Side chains at a nanobody interface with Rhythmically expressed gene 2 protein

The starting design is a nanobody (VHH) of 126 residues, modelled against a largely helical surface of Rhythmically expressed gene 2 protein from Hymenoptera. All structures and binding effects here are computed predictions, not experimental measurements.

Target sequence: MINRIRPRLVTFDVTGTLLMTKLEENYIKIGSQHGLLIEPRKLARSFKNNFAQLSKEHPIYGKHTGLGWKNWWRMIVHNVFKEQHASVSTDTLDKIADSLISCYSTSKCWYKYPGTVDLLDSLQKKNIVLGVISNFDQRLESILEDIRIRQYFTFVLTSYDFGKEKPSLSIFEEALRLMQYHSEKEILPQEAMHIGDKLDNDYFGAKSAGWNALLIKHDNKLDASKVPREDVFKNLKELQRHFD

Starting binder sequence: EVQLVESGGGVVQPGGSLRLSCAASGFTLSYYIMHWVRQAPGKGPEWVSSILGKRGKTLYADSVKGRFTISRDNSKNTLYLQMNSLRPEDTALYYCARTSYFPADPDQIILLINYSSQGTLVTVSS

This is the structural model for those sequences.
């Protein structure tokens, strides 16, 4: 009910929380540059299905199976284009995959949500330590650098680097271990807060680790009925006011 | 765009000293986790030392504690390794590296390198 302890550490998810992408737009544009036209609704469905399948077969972007994050994404790209263009050559698919992988390694395929910089700047001015905890491949730090928000974060912890992912307790515990190098006083779980857009990965994952948690729902598409209304925010401007 | 360029290697007698430099461009060095790594002839890479984040916490491999000092000059965006009381077993190619993460087992740093320099040779012999 009451903020008895202000957080000493706030961590963020990235995709769907601080940054967004235009998946259909980017895939359609790059596909057309290589002579392939794709229908966006079929693309969205195919991407969702292939992402789920590869996450099961090659968890954490293929880290533990030896596939590796780059081939993991190449397989996604190959599959979603082949499902609409059965006769396309492997050479064309490789060129499209290389272009998409390159685009998503930079700010060209990523966009800040409104209020991202204002929120991060506001929290930093309140002397709150900021970090990133994200189920992401090795490119995340470079993306944050290119989009000019890396400087706000004391650490960037990805599932690919660590080897375990949200909602596992261990990735939240690892973030606290990292804080031993950046703070003289130990940070307790109840002094930490995680902010993300995924009910299970972010909100309940952090709560299960003994952290505070807030849920951001930019598009109101996710069912948040199991989360107290005071923990749910519809945009980053509303979230910033919560810390005022 | 990210570049790491090291210098300062050479030949030195046992007990001598050298100072290695690593100039960074394309990023602000003090925001990142920086390392010195070495590779002796015919051997695999070995973590030597790290300096972490804005506060500059320093960490050392047991083999170099008390003899080596990692530091940085943020105004020059440059990382340093002061090597004192050098021994023949310190002979190696030394390079600087950047990672996004500092693992609980420092031996795993080698697997997490995002960027590294090409290296400067340090030879300790009479």
């Amino acid at each position: 009910m009451i903020n008895r302890i202000r957080p000493r550490l706030v961590t963020f998810d990235v995709t769907g929380t601080l940054l967004m992408t235009k998946l259909e737009e980017n895939y359609i544009k790059i596909g057309s540059q290589h002579g392939l036209l794709i229908e966006p609704r079929k693309l969205a469905r195919s991407f969702k299905n292939n992402f789920a399948q590869l996450s099961k077969e090659h968890p954490i972007y293929g880290k533990h199976t030896g596939l590796g994050w780059k081939n993991w994404w190449r397989m996604i790209v190959h599959n979603v284009f082949k499902e609409q263009h059965a006769s396309v050559s492997t050479d064309t698919l490789d060129k499209i995959a290389d272009s998409l992988i390159s685009c998503y390694s930079t700010s060209k395929c990523w966009y800040k949500y409104p209020g991202t910089v204002d929120l991060l700047d506001s929290l930093q001015k309140k002397n709150i330590v900021l970090g990133v905890i994200s189920n992401f491949d090795q490119r995340l730090e470079s993306i944050l650098e290119d989009i000019r928000i890396r400087q706000y974060f004391t650490f960037v912890l990805t599932s690919y680097d660590f080897g375990k992912e949200k909602p596992s307790l261990s990735i939240f515990e690892e973030a606290l271990r990292l804080m031993q190098y950046h703070s003289e006083k130990e940070i307790l779980p109840q002094e930490a807060m995680h902010i993300g857009d995924k009910l299970d990965n972010d909100y309940f994952g952090a709560k299960s680790a003994g952290w505070n948690a807030l849920l951001i729902k930019h598009d109101n598409k996710l069912d948040a009925s199991k989360v107290p209304r005071e923990d749910v925010f519809k945009n980053l401007k509303e979230l910033q006011r919560h810390f005022d | 765009e990210v570049q790491l360029v090291e210098s300062g290697g050479g030949v030195v007698q046992p007990g001598g000293s050298l100072r290695l430099s690593c100039a960074a461009s394309g990023f602000t060095l003090s925001y990142y986790i920086m390392h010195w790594v070495r590779q002796a002839p015919g051997k695999g890479p070995e973590w030597v030392s790290s300096i972490l984040g804005k506060r500059g916490k320093t960490l050392y491999a047991d083999s170099v504690k008390g003899r080596f000092t990692i530091s940085r000059d943020n105004s020059k965006n440059t990382l340093y390794l002061q090597m004192n009381s050098l021994r023949p077993e310190d002979t190696a190619l030394y390079y600087c590296a950047r990672t996004s993460y500092f693992p609980a087992d420092p031996d795993q740093i080698i697997l997490l390198i995002n960027y590294s320099s090409q290296g400067t040779l340090v030879t300790v012999s009479s």

Numbering runs sequentially along each chain and follows no antibody scheme. Every target residue discussed has a number above 126, so lower numbers always belong to the binder.

All three binding loops meet the target. In the first, Y31 and Y32 lie against target R150, and Y32 also reaches E141 and E145. In and around the second, L52, K57 and L59 gather on target Y181, while R55 rests on H182. In the third, R98 and S100 engage target E141, Y101 sits among L157, D161, F162, E174 and L178, and F102 and A104 meet R177. Each step mutates the template, meaning the best design so far, and is compared with it.

Step 1 is Y101E. The binder's tyrosine lies against target L157, D161, F162 and L178 and hydrogen bonds to E174. What Y101E does, basically, is cut predicted binding sharply. The variant cannot be placed on the target with confidence. Glutamate probably fails to cover the hydrophobic residues while bringing a negative charge close to D161 and E174. The template keeps Y101.

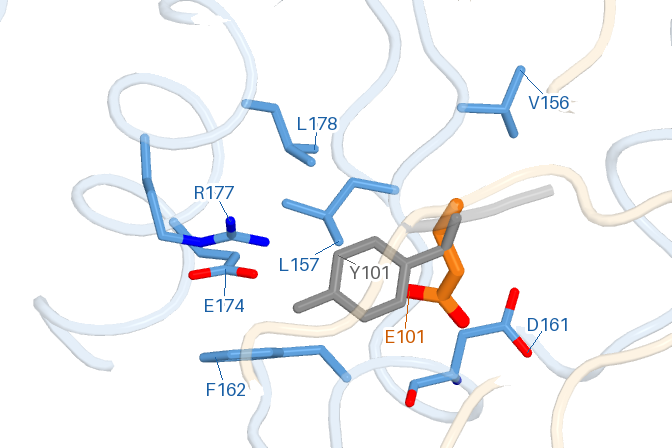
Y101E laid onto the template's pose, with the old side chain in gray, the new one in orange, and target residues including L157, D161, F162 and E174 in blue. The close-ups each come from a single predicted structure, whose polar contacts are dashed; the discussion ignores those that don't recur across predictions.

Step 2 is F102L. The phenylalanine rests its ring on target Y181, and its backbone hydrogen bonds to R177. Scoring F102L suggests poorer binding to the target. No reliable pose emerges, so the leucine's contacts are unknown. Both side chains are hydrophobic, which hints that a flat aromatic ring is the better partner for Y181. F102 stays.

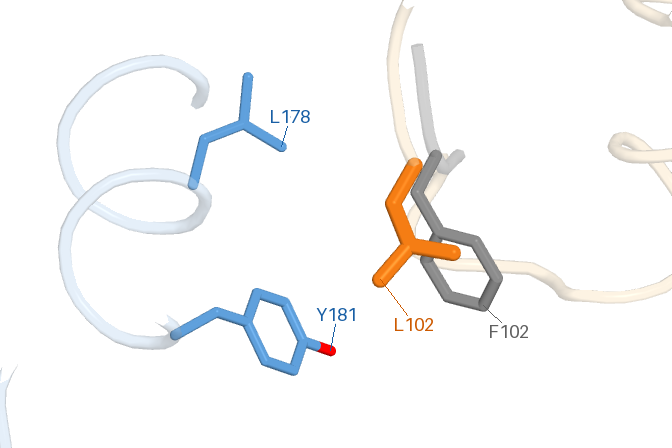
F102L beside target L178 and Y181.

Step 3 is A104R, at an alanine that touches target R177. With A104R, affinity for the target will probably increase a great deal. The arginine still lies along R177 and now forms a salt bridge with E174. Elsewhere, binder R55 gains a salt bridge with target E184. The new positive charge is close to that of R177, but the added ion pairs appear to outweigh any repulsion. A long side chain can reach a partner that a methyl group cannot. This variant becomes the template.

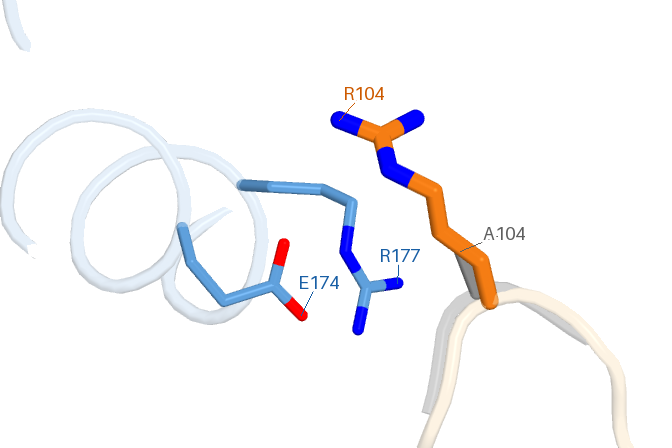
A104R with target E174 and R177.

Step 4 is R55Y. The arginine lies against target H182 and E184, hydrogen bonding to the backbone of the first and pairing with the charge of the second. The predicted effect of R55Y is a large drop in binding. Tyrosine keeps contact with H182 but makes neither polar interaction. This edge of the site seems to call for a flexible, positively charged side chain, and R55 is retained.

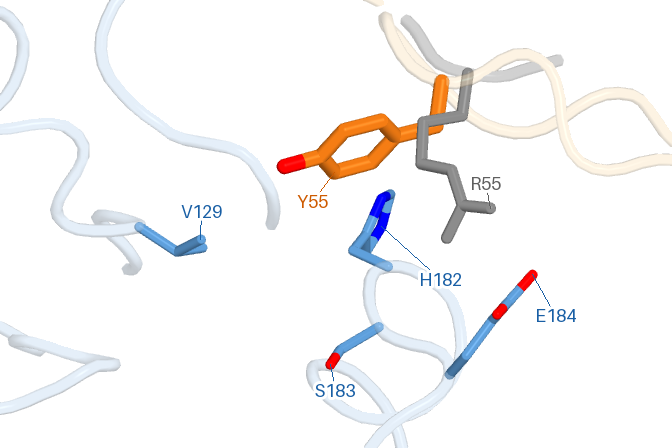
R55Y near target H182, S183 and E184.

Step 5 combines Y31N, D107S and N114T. In the template, Y31 touches target Q151 and makes a backbone hydrogen bond to R150, D107 has no lasting contact with the target, and N114 hydrogen bonds to Q138. Scoring the combination suggests better binding. N31 keeps the backbone bond but leaves Q151, S107 remains unengaged, and T114 rests against Q138. New hydrogen bonds also link the backbone of binder L112 to target Q138, and binder Y115 to target S142. The end of the third loop may be settling more closely onto the target, though no single mutation can be credited. All three pass into the template.

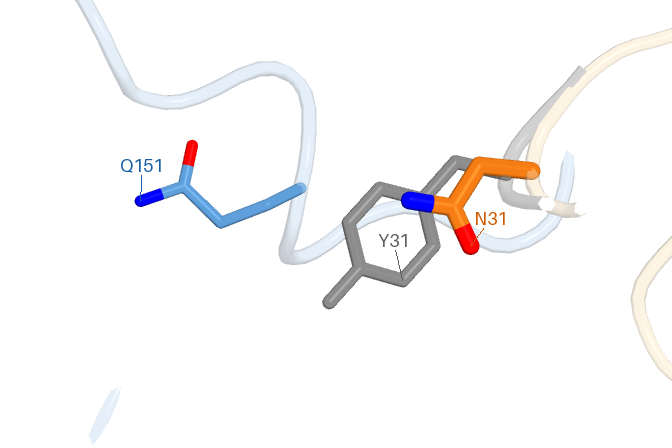
Y31N next to target Q151.

Step 6 is S100R. The serine sits against target E141 and hydrogen bonds to it. In the event of S100R, affinity will probably decrease. The arginine forms a salt bridge with target D161 and a hydrogen bond with Q138. However, the bond to E141 is gone, as are the contacts of L112 and T114 with Q138 and of Y115 with S142. The bulky side chain likely displaces its neighbours, so that an attractive new ion pair costs more than it returns. S100 stays.

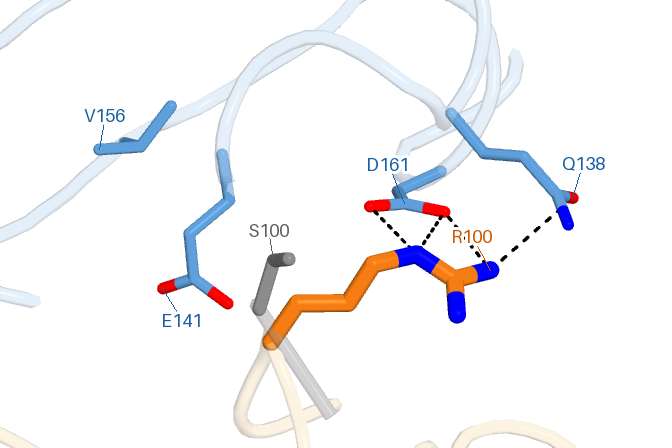
S100R among target Q138, E141, V156 and D161.

Step 7 is Y101R, replacing the ring that lies among target L157, F162 and L178 and bonds to E174. What Y101R does in the model is reduce binding greatly, leaving no dependable pose. A positive charge might seem suited to D161 and E174, yet it fares badly just as the negative charge does. The likely requirement is the tyrosine's broad ring, perhaps together with its hydroxyl. The template is unchanged.

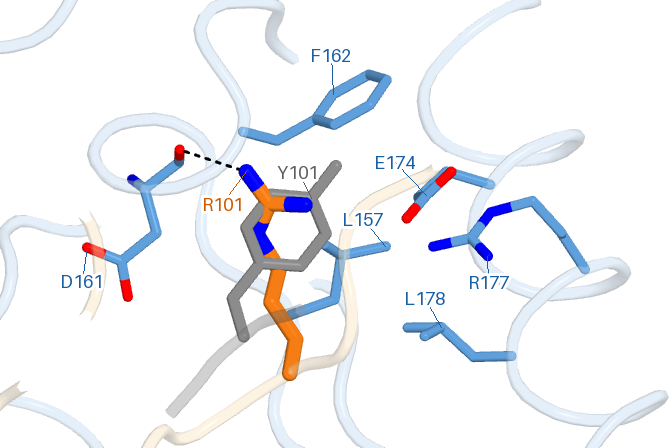
Y101R with target L157, D161, F162, E174, R177 and L178.

Step 8 is L52I, at a leucine that leans on target Y181. Scoring L52I points to better binding. Isoleucine touches the same residue, so the contacts alone do not explain the gain. Its branch sits nearer the backbone, which may give a closer fit or a steadier loop. I52 joins the template.

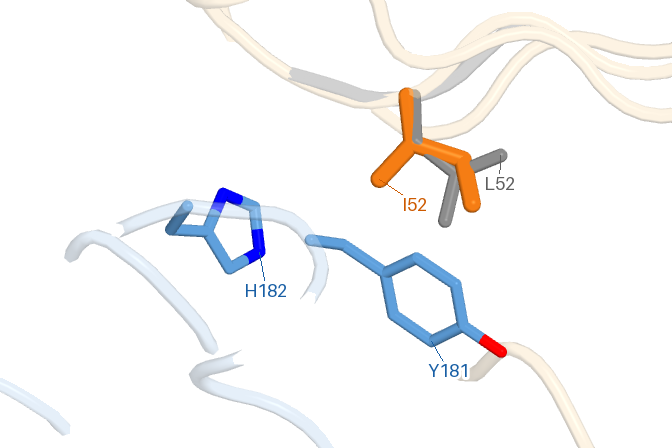
L52I beside target Y181 and H182.

Step 9 combines R98Y, T99H and Y101K. R98 forms salt bridges with target E141 and E145, T99 only grazes E141, and Y101 occupies the patch around L157, F162 and L178. With these mutations, affinity is expected to fall steeply. The model finds no convincing placement for the variant. Losing Y101 could be enough, given steps 1 and 7, but the charge of R98 disappears too and the effects cannot be separated. None of the mutations is kept.

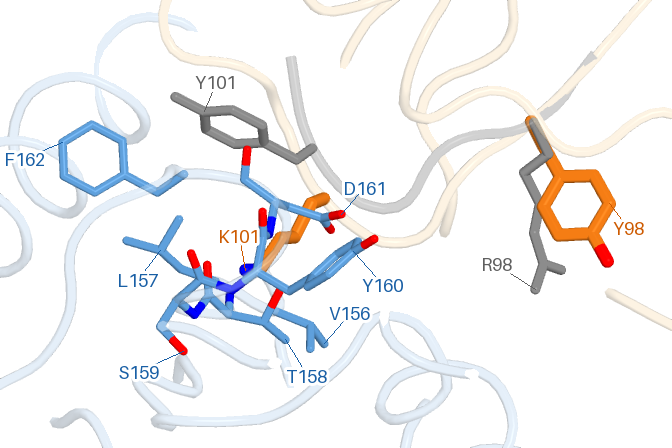
Y101K and R98Y laid onto the template's pose, with target residues V156 through F162.

Step 10 combines F27I, I52A and R104H. F27 makes marginal contact with target E145, I52 rests on Y181, and R104 pairs with E174 while lying along R177. What this set does, by prediction, is weaken binding severely. I27 is still marginal and A52 still touches Y181. H104 hydrogen bonds to R177 but has no salt bridge to E174. Binder K57 gains a hydrogen bond to target Q180, while those from L112 to Q138 and Y115 to S142 vanish. The missing salt bridge is a plausible cause, in line with step 3, although the smaller side chain at 52 may contribute. The template stands.

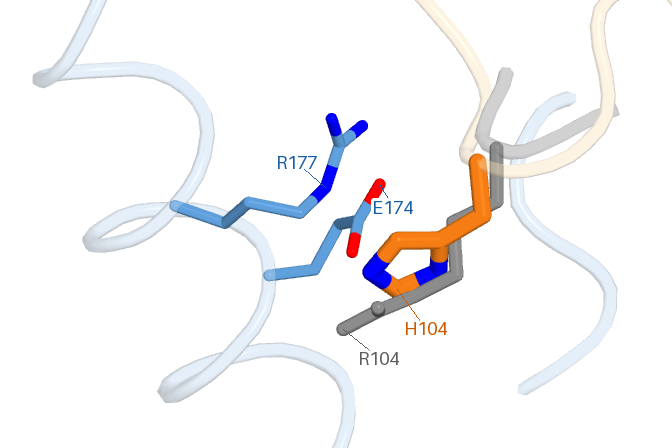
R104H with target E174 and R177.

Step 11 is Y115N, at the tyrosine that hydrogen bonds to target S142. Scoring Y115N suggests much poorer binding. Asparagine makes no persistent contact, and L112 and T114 lose their hold on target Q138, though R55 adds some contact with E184. Asparagine can form hydrogen bonds but is probably too short to make this one, and the contacts of this stretch seem to depend on one another. Y115 stays.

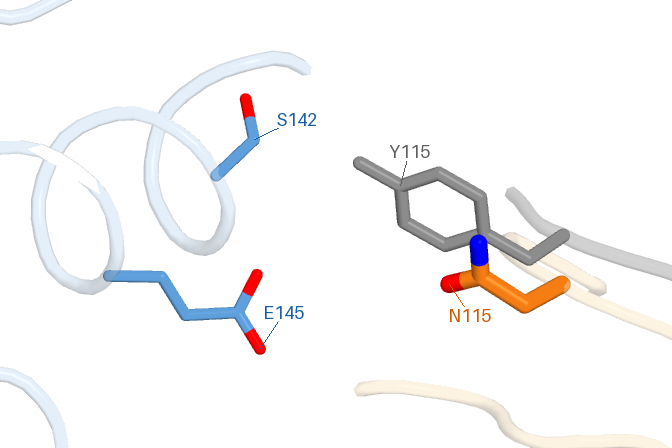
Y115N near target S142 and E145.

Step 12 is S100D, again at the serine bonded to target E141. In the event of S100D, affinity will probably decrease greatly. The pose is too uncertain to read contacts from. Aspartate would put a carboxylate beside that of E141, likely turning a hydrogen bond into repulsion. Together with step 6, this suggests a position for a small, neutral hydrogen bond donor, and the serine remains.

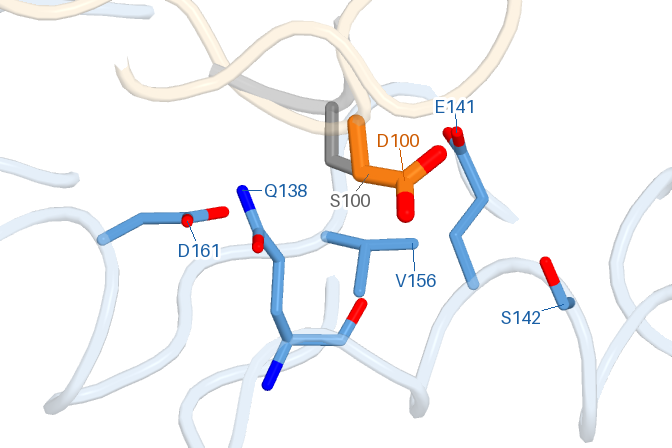
S100D laid onto the template's pose, with target Q138, E141, S142, V156 and D161.

Step 13 combines I52W, R55Y and R98Y. I52 touches target Y181, R55 lies along H182 and S183 and pairs with E184, and R98 pairs with E141 and E145. The computed effect is a large reduction in binding. W52 spans target L178 and Y181, but Y55 only brushes H182 and E184, and Y98 hardly reaches E145. Binder S100 picks up hydrogen bonds to target R150 and the backbone of V156, while L112 and T114 lose contacts with Q138, which suggests a shifted loop. The added aromatic surface apparently cannot make up for the lost salt bridges. Since R55Y is very costly alone, the shares of the other mutations are unclear. All three are set aside.

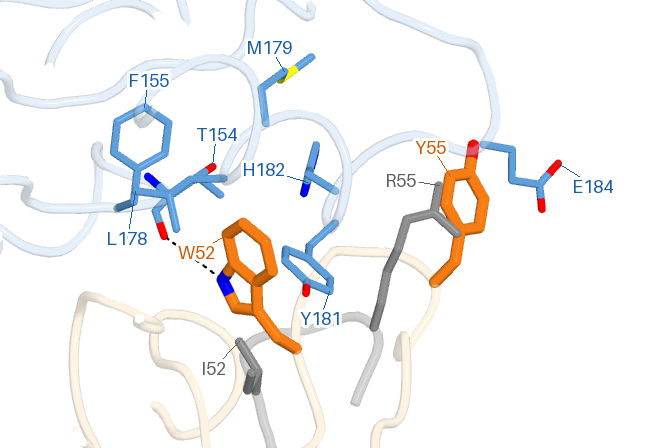
I52W and R55Y with target residues including L178, Y181, H182 and E184.

Step 14 is F102Y, at the residue whose ring meets target Y181 and whose backbone bonds to R177. Scoring F102Y suggests essentially unchanged binding. Tyrosine preserves both interactions, and its hydroxyl finds no new partner on the target. Read alongside F102L, this supports the idea that the ring is what matters. The template keeps phenylalanine.

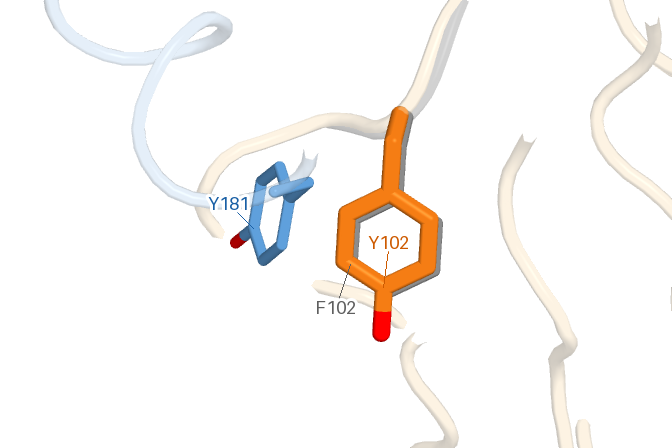
F102Y beside target Y181.

Step 15 combines G53F, F102Y and L112I. G53 scarcely meets target H182, F102 engages Y181 and R177, and L112 rests on D161 with its backbone bonded to Q138. With these mutations, affinity is expected to decrease. F53 gains contact with target T154, F155, Y181 and H182, and Y102 behaves as before. I112, however, only skims Q138 and D161, and the contacts of T114 with Q138 and Y115 with S142 are lost. F102Y is neutral alone, so the cost probably comes from G53F, L112I or both, perhaps through loosening of the third loop's end. The template is retained.

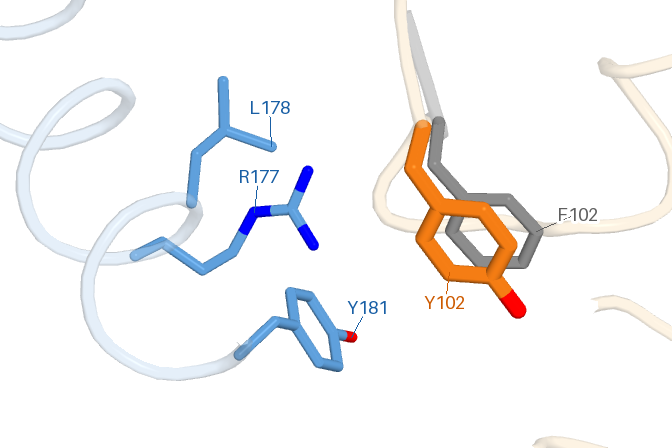
F102Y with target R177, L178 and Y181.

The best design of the series is the template from step 8, which carries Y31N, L52I, A104R, D107S and N114T. Its predicted binding is far better than that of the starting design, and its interface is modelled with confidence.

Final binder sequence: EVQLVESGGGVVQPGGSLRLSCAASGFTLSNYIMHWVRQAPGKGPEWVSSIIGKRGKTLYADSVKGRFTISRDNSKNTLYLQMNSLRPEDTALYYCARTSYFPRDPSQIILLITYSSQGTLVTVSS

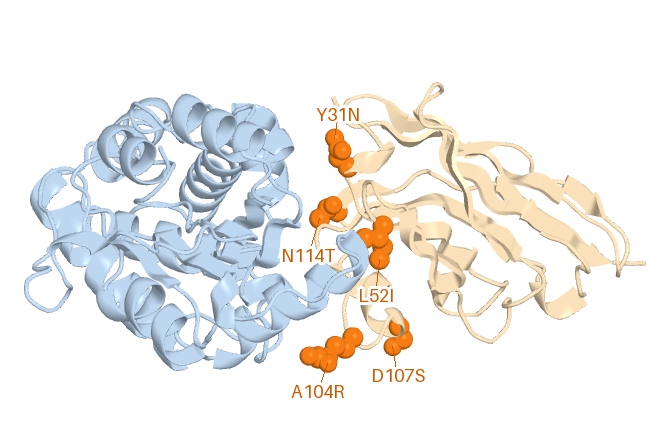
The whole final complex, with the target in pale blue, the binder in pale orange and the side chains that differ from the start as orange spheres.

Against this target, the predictions favor an aromatic centre flanked by positive charges. Binder position 101 is best served by tyrosine, which covers target L157, F162 and L178 and bonds to E174. Target Y181 prefers a ring at binder 102, either phenylalanine or tyrosine, and isoleucine over leucine at 52. Around this centre, arginines at 104 and 55 pair with target E174 and E184. R98 pairs with E141 and E145 and looks worth keeping, although it is never mutated alone. The predictions also favor a small, neutral serine at 100 and a tyrosine at 115 that reaches target S142, with L112 and T114 held against Q138.

They disfavor a charge of either sign at 101, a bulky basic or an acidic residue at 100, leucine at 102, a short side chain at 115, and rings in place of the salt-bridging arginines. New contacts are no guarantee of better predicted binding, and every variant seen to loosen the binder's hold on target Q138 ranks below its template, whatever it gains elsewhere.